Q: The target is the UPF0235 protein C15orf40-like from Branchiostoma.

Target sequence: MPKKQSARGRGKAEKARATTEPVTQASPVTQGKDGSILVAIHAKPGAKANAITDVTAETVGVQIAAPPAEGEANAELCRYLAAVLEVKKSAVSLERGAKSREKSVRVDAPGTTVDVILQRIKAETS

Starting minibinder: QYASPMYNDLGPAVYLLEKIGDRYYAITIALPEENPNIIEEVKIRRITKKEYRYYKKYGYKVIQ

Predicted starting complex, target first:
């Protein structure tokens, strides 16, 4: 059964017309006022390998292969994203969601832009 | 019943191990952060014996 993707509405890139705000397209990758970049993550436990599973207007879905011990999944997420984005591990940190599957990751690296990050994430999507 | 949820970096989930014959499995049950009586997702994957021993050491609960 195909998913009904287009809803009535405006301001959407296809199927994400959840708001009527003018302007910028909804994206899981945004740039903050301090120049750093934020990536909205939906993290998934119980994976055999790290992977980007899907990209929506709201989040990047990421499965994480980490033991269930406290701190392990957050560290693995940041390490994995640094590799995907080809930046130093120190440039990737967790901004919000330390104990949640809904997380915000901060990327602060020279030469990185929202468009580059989004392109690399989409290219890595399984 | 099943083991108690663990509350770690990836929210509440139950982490289980099962051995059926010579095959080993890891079972992960993701629970909603706001609705504890609903299962959000169940993931079952076959793992190696080495992984089974590793996960058992790290707190996965063995199902008989």
């Amino acid at each position: 059964m195909p998913k009904k993707q287009s809803a009535r509405g405006r301001g959407k890139a296809e199927k994400a017309r959840a708001t009527t705000e003018p302007v910028t397209q909804a994206s899981p990758v945004t740039q903050g006022k301090d120049g750093s970049i934020l990536v909205a993550i939906h993290a998934k436990p119980g994976a055999k390998a790290n992977a980007i599973t899907d990209v929506t207007a709201e989040t990047v879905g990421v499965q994480i292969a980490a033991p269930p011990a406290e701190g392990e999944a957050n560290a693995e997420l940041c390490r994995y994203l640094a590799a995907v984005l080809e930046v130093k591990k120190s440039a990737v940190s967790l901004e919000r969601g330390a104990k949640s599957r809904e997380k915000s990751v901060r990327v602060d690296a020279p030469g990185t832009t929202v468009d580059v990050i989004l392109q690399r994430i989409k290219a890595e999507t399984s | 019943q099943y083991a108690s949820p663990m509350y770690n970096d990836l929210g509440p989930a139950v982490y289980l191990l099962e051995k059926i014959g010579d095959r080993y499995y890891a079972i992960t049950i993701a629970l909603p952060e706001e609705n504890p009586n609903i299962i959000e997702e169940v993931k079952i994957r076959r793992i190696t014996k080495k992984e089974y021993r590793y996960y058992k050491k790290y707190g996965y609960k063995v199902i008989q």

A: All structures and binding outcomes here are computed, not measured.

Q: Might the binder's M6Q, T28N and R45Q variant be expected to bind more poorly?

A: No; it should bind far better, becoming the best design so far. All three lie on strands. Q6 still rests against target P68, and N28 against P45. Where R45 hydrogen-bonded to the target backbone at G46 and A47, Q45 reaches A47 and K48. Removing positive charge beside K48 may help, but no substitution is isolated.

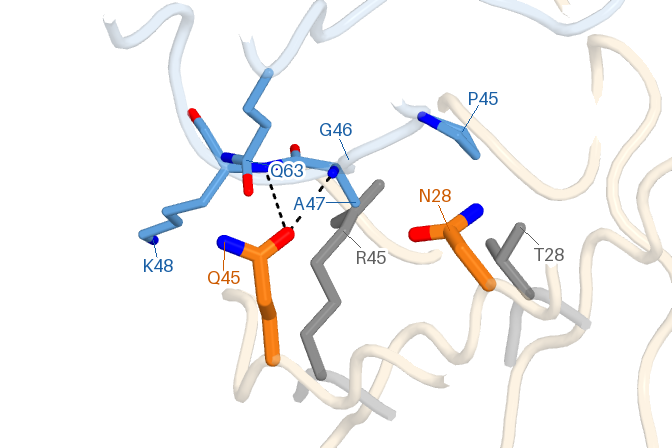
R45Q and T28N near target P45–K48 and Q63, with old side chains gray, new ones orange and target residues blue. Throughout, dashed lines are the polar contacts of just the one model drawn; the description keeps to bonds found in a majority of the models.

Q: If we introduced Q45K, should we expect the binder to improve?

A: No, expect a steep decline, with no reliable docking. Lysine probably cannot reproduce the amide's backbone hydrogen bonds, and it restores positive charge near target K48.

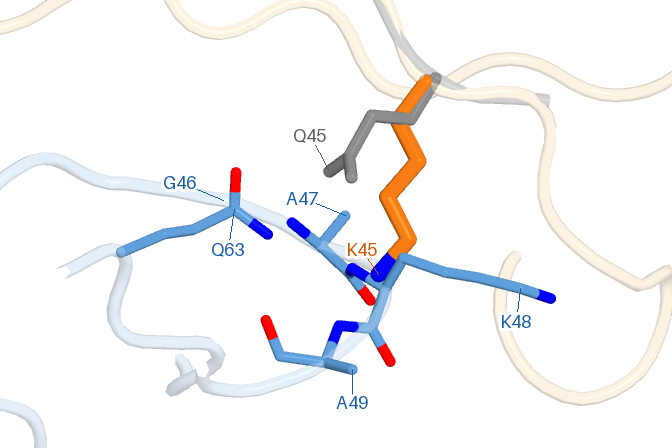
Q45K overlaid on the earlier pose, near target G46–A49 and Q63.

Q: Could A13V cost the binder some of its grip?

A: No, the predicted grip tightens, and we keep it. On the second strand, alanine made no steady contact, whereas valine meets target P45. Binder Y15 loses that proline, but valine's branched hydrocarbon plausibly suits the ring well.

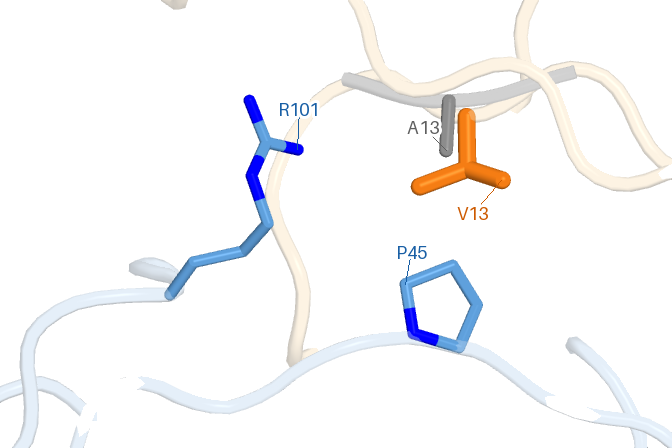
A13V beside target P45 and R101.

Q: Might L31V be expected to weaken binding?

A: No; binding should be similar, so L31 stays. Either loop residue hydrogen-bonds to target R101 through its own backbone, which may explain the indifference to side chain.

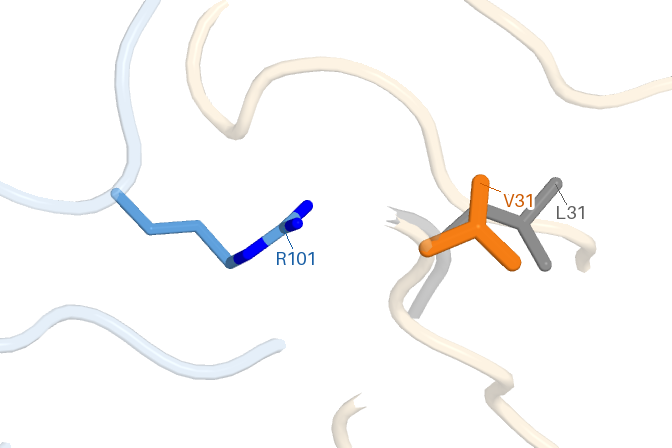
L31V beside target R101.

Q: With Y55K, should we expect improvement?

A: No, expect a large decline. From the binder's helix, Y55 lies against target A47 and hydrogen-bonds to its backbone. Lysine makes no lasting contact, and binder Q45 also loses its bond to A47. The ring and hydroxyl apparently support this patch.

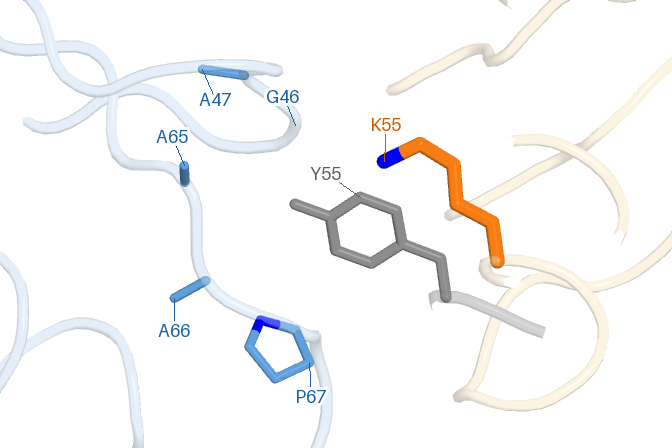
Y55K near target G46, A47 and A65–P67.

Q: Could Y15F loosen the grip?

A: Yes, sharply, in the prediction. Phenylalanine keeps this strand's contact with target P68 and adds P45, but binder V13 loses P45, K43 loses target Q63, and Y54 loses target P67. Removing the hydroxyl may shift the fit, though the contacts do not show why.

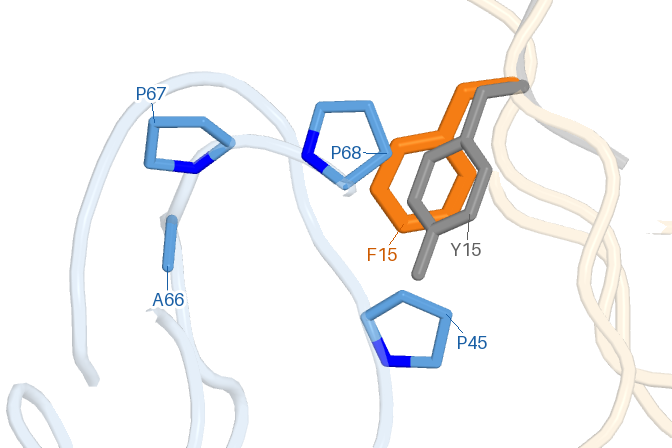
Y15F near target P45 and A66–P68.

Q: Might N8S with N28T be expected to bind more poorly?

A: Yes, far poorer binding is expected, without a dependable pose. N8, on the first strand, touched target P68 and hydrogen-bonded to its backbone; serine may be too short. The starting design docked with T28, which casts suspicion on N8S without isolating it.

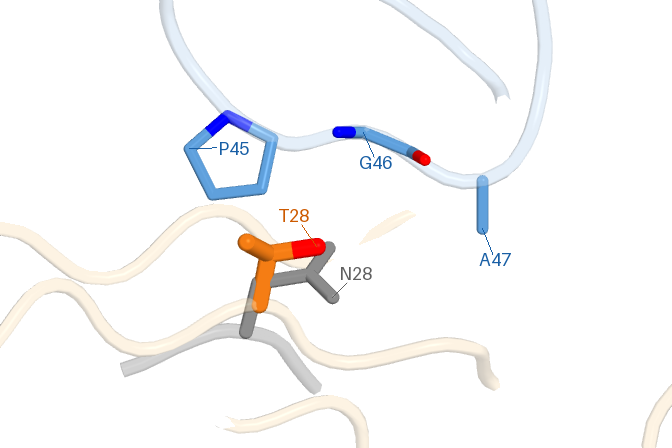
N28T overlaid on the earlier pose, near target P45–A47.

Q: If we introduced Q6V, N28T and A30E, should the binder improve?

A: No, expect no meaningful change, so none is kept. V6 only grazes target P68, while T28 retains P45. E30, on the third strand, adds P45 contact and a salt bridge to target R101, which alanine merely touched. Binder Q45 and Y55 lose hydrogen bonds to target K48 and A47, perhaps cancelling that gain.

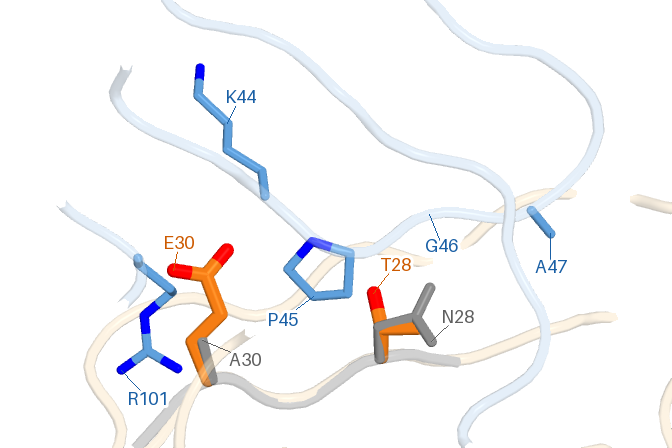
A30E and N28T near target K44–A47 and R101.

Q: Could N8D, D9Y and P12I cost some grip?

A: Yes, the modelled grip loosens drastically, and the pose becomes uncertain. The binder's loop residue D9 hydrogen-bonded to the backbone of target G71–N74, where a helix begins. Aspartate suits the exposed NH groups there; bulky tyrosine probably does not. N8's bond to target P68 and P12's backbone bond to R101 are also at stake.

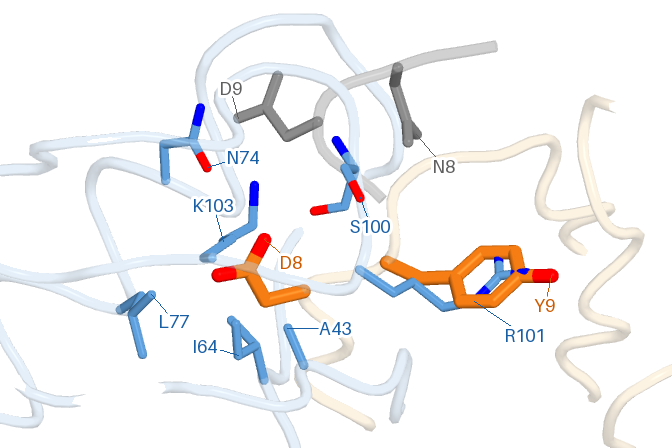
D9Y and N8D overlaid on the earlier pose, near target N74, S100, R101 and K103.

Q: Might L10H with Q45E be expected to bind worse?

A: Yes, much worse binding is expected, with no convincing placement. Loop residue L10 nestled against target P45 and A73, a nonpolar spot likely to disfavor histidine. Glutamate at 45 lacks the amide's ability to donate hydrogen bonds. Either could be responsible.

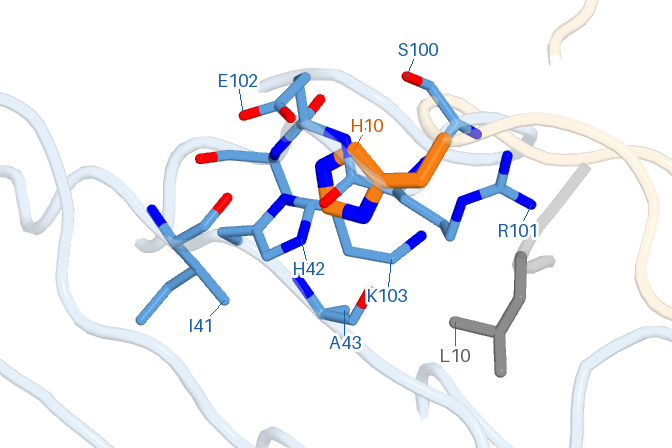
L10H overlaid on the earlier pose, near target I41–A43 and S100–K103.

Q: Should we expect G11Q, R46E and Y55M to help?

A: No, expect a severe decline and uncertain docking. G11 made a backbone hydrogen bond with target K99, possibly needing glycine's flexibility in this loop. R46 only brushed target K48, while methionine lacks the hydroxyl Y55 offered target A47. Their effects cannot be separated.

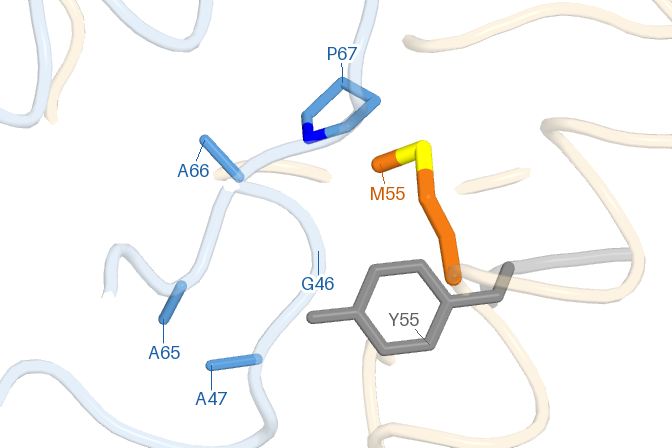
Y55M near target G46, A47 and A65–P67.

Q: Could D9H, N28L and E51D weaken the hold?

A: Yes, the predicted hold weakens greatly, leaving no trustworthy pose. Histidine removes the carboxylate at the target's helix start, leucine removes a polar group beside target P45, and aspartate shortens the helix side chain that salt-bridged target K48. Each could contribute.

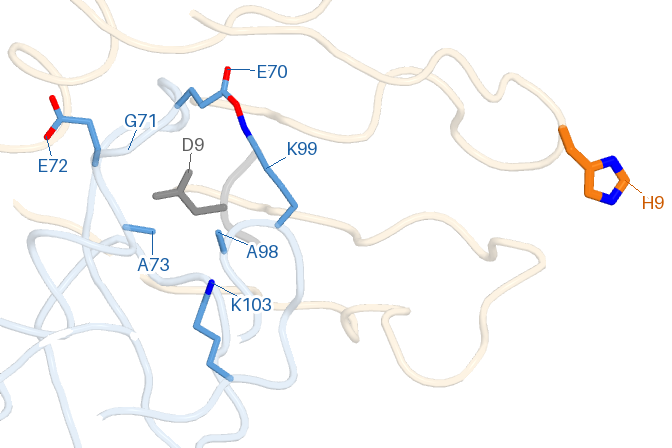
D9H overlaid on the earlier pose, near target E70–A73, A98, K99 and K103.

Q: Might Q6E with A26E be expected to bind more poorly?

A: Yes, it should bind far more poorly, and its placement is doubtful. Q6 rested on target P68, and A26, on the third strand, skimmed target A47. Charges may be unwelcome beside these nonpolar residues, though those modest contacts explain little.

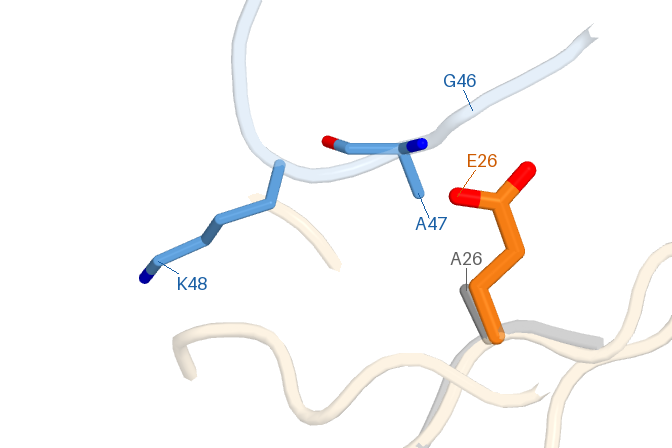
A26E overlaid on the earlier pose, near target G46–K48.

Q: If we introduced E33D, Q45F and E51Q, should we expect improvement?

A: No, expect a major decline. F45 spreads over target G46–K48 and Q63 but forfeits glutamine's hydrogen bonds. Q51 loses the salt bridge to target K48, and D33 loses a faint loop contact with target K99–R101. Added packing, and new backbone bonds from binder N28, apparently cannot compensate.

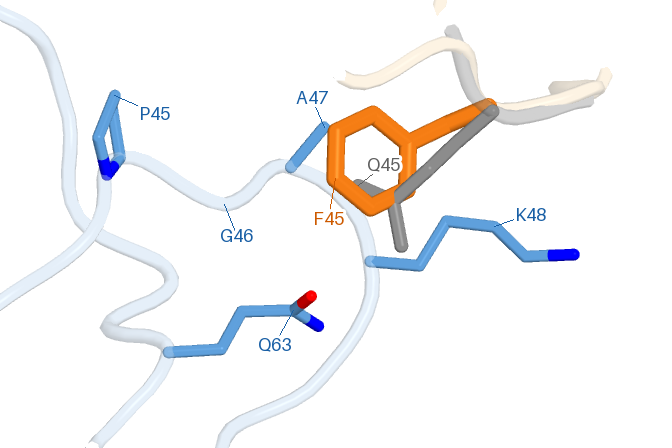
Q45F near target P45–K48 and Q63.

Q: Could L31V with Y58I cost the binder some grip?

A: No, the computed grip tightens, making this the best design so far. V31 keeps the backbone bond to target R101. On the helix, Y58 touched target P67, while isoleucine covers both P67 and P68. Binder E41 also gains target H42 and K44. L31V alone was neutral, so Y58I probably drives the gain, perhaps through a closer nonpolar fit.

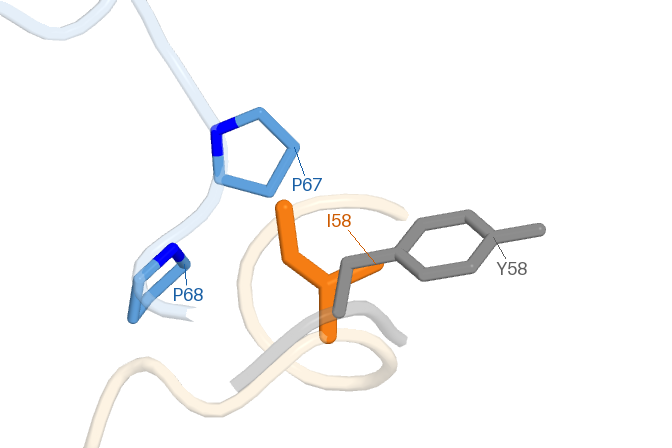
Y58I beside target P67 and P68.

Q: Might Q6M, E34D and I58R be expected to impair binding?

A: No; binding should be similar, and we leave them out. R58 keeps target P67 but gives up P68, which M6 now contacts more fully than glutamine did, possibly compensating. Neither loop residue at 34 steadily touches the target.

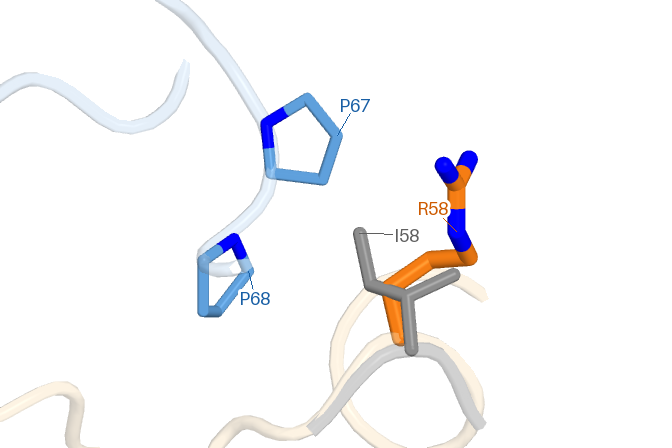
I58R beside target P67 and P68.

Q: With N28I and I58R, should the binder improve?

A: No, expect a steep decline, without a reliable pose. N28 lay against target P45 and G46, and I58 against both P67 and P68. Since R58 was tolerated alongside other substitutions, isoleucine at 28 is the likelier cause, perhaps fitting poorly against exposed backbone.

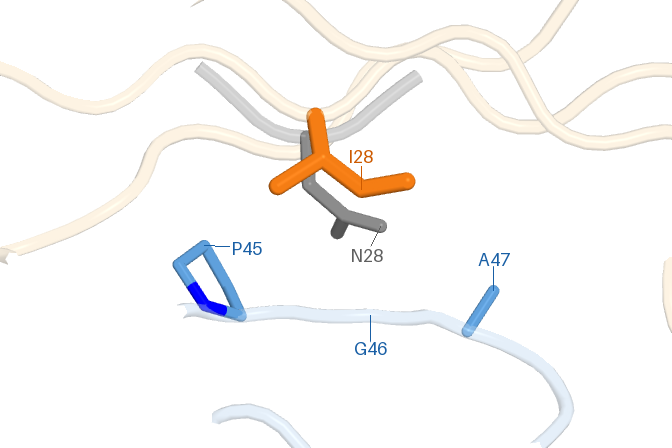
N28I overlaid on the earlier pose, near target P45–A47.

Q: Which design is best overall?

A: The one carrying M6Q, A13V, T28N, L31V, R45Q and Y58I, predicted to bind far better than the start, with a confidently modelled interface.

Final sequence: QYASPQYNDLGPVVYLLEKIGDRYYAINIAVPEENPNIIEEVKIQRITKKEYRYYKKIGYKVIQ

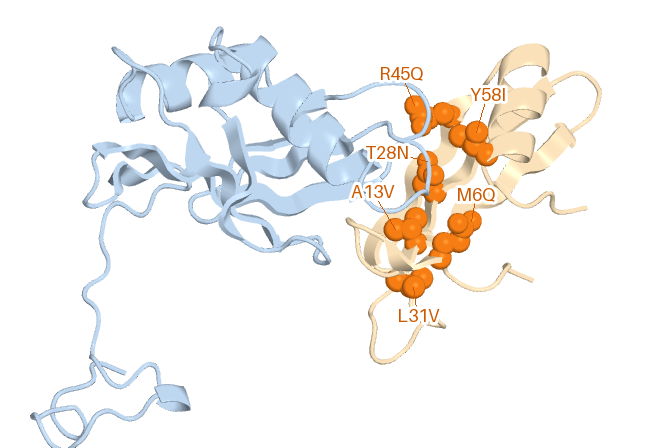
The final complex, with the target pale blue, the binder pale orange and side chains differing from the start as orange spheres.

Q: What does this target want from a binder?

A: The predictions favor nonpolar cover for its prolines: binder L10 and V13 on P45, and I58 on P67 and P68, with Y15, hydroxyl included, also on P68. They favor hydrogen bonds to its exposed backbone: D9 at G71–N74, N8 at P68, Q45 at A47 and K48, and Y55 at A47. Binder E40 and E51 supply salt bridges to target R101 and K48, and position 28 seems to prefer a small polar residue.

They argue against lysine at binder 45 or 55 and phenylalanine at 15. Less certainly, since other substitutions came along, they discourage replacing N8, D9 or L10, shortening or neutralizing E51, glutamate or phenylalanine at 45, and leucine or isoleucine at 28.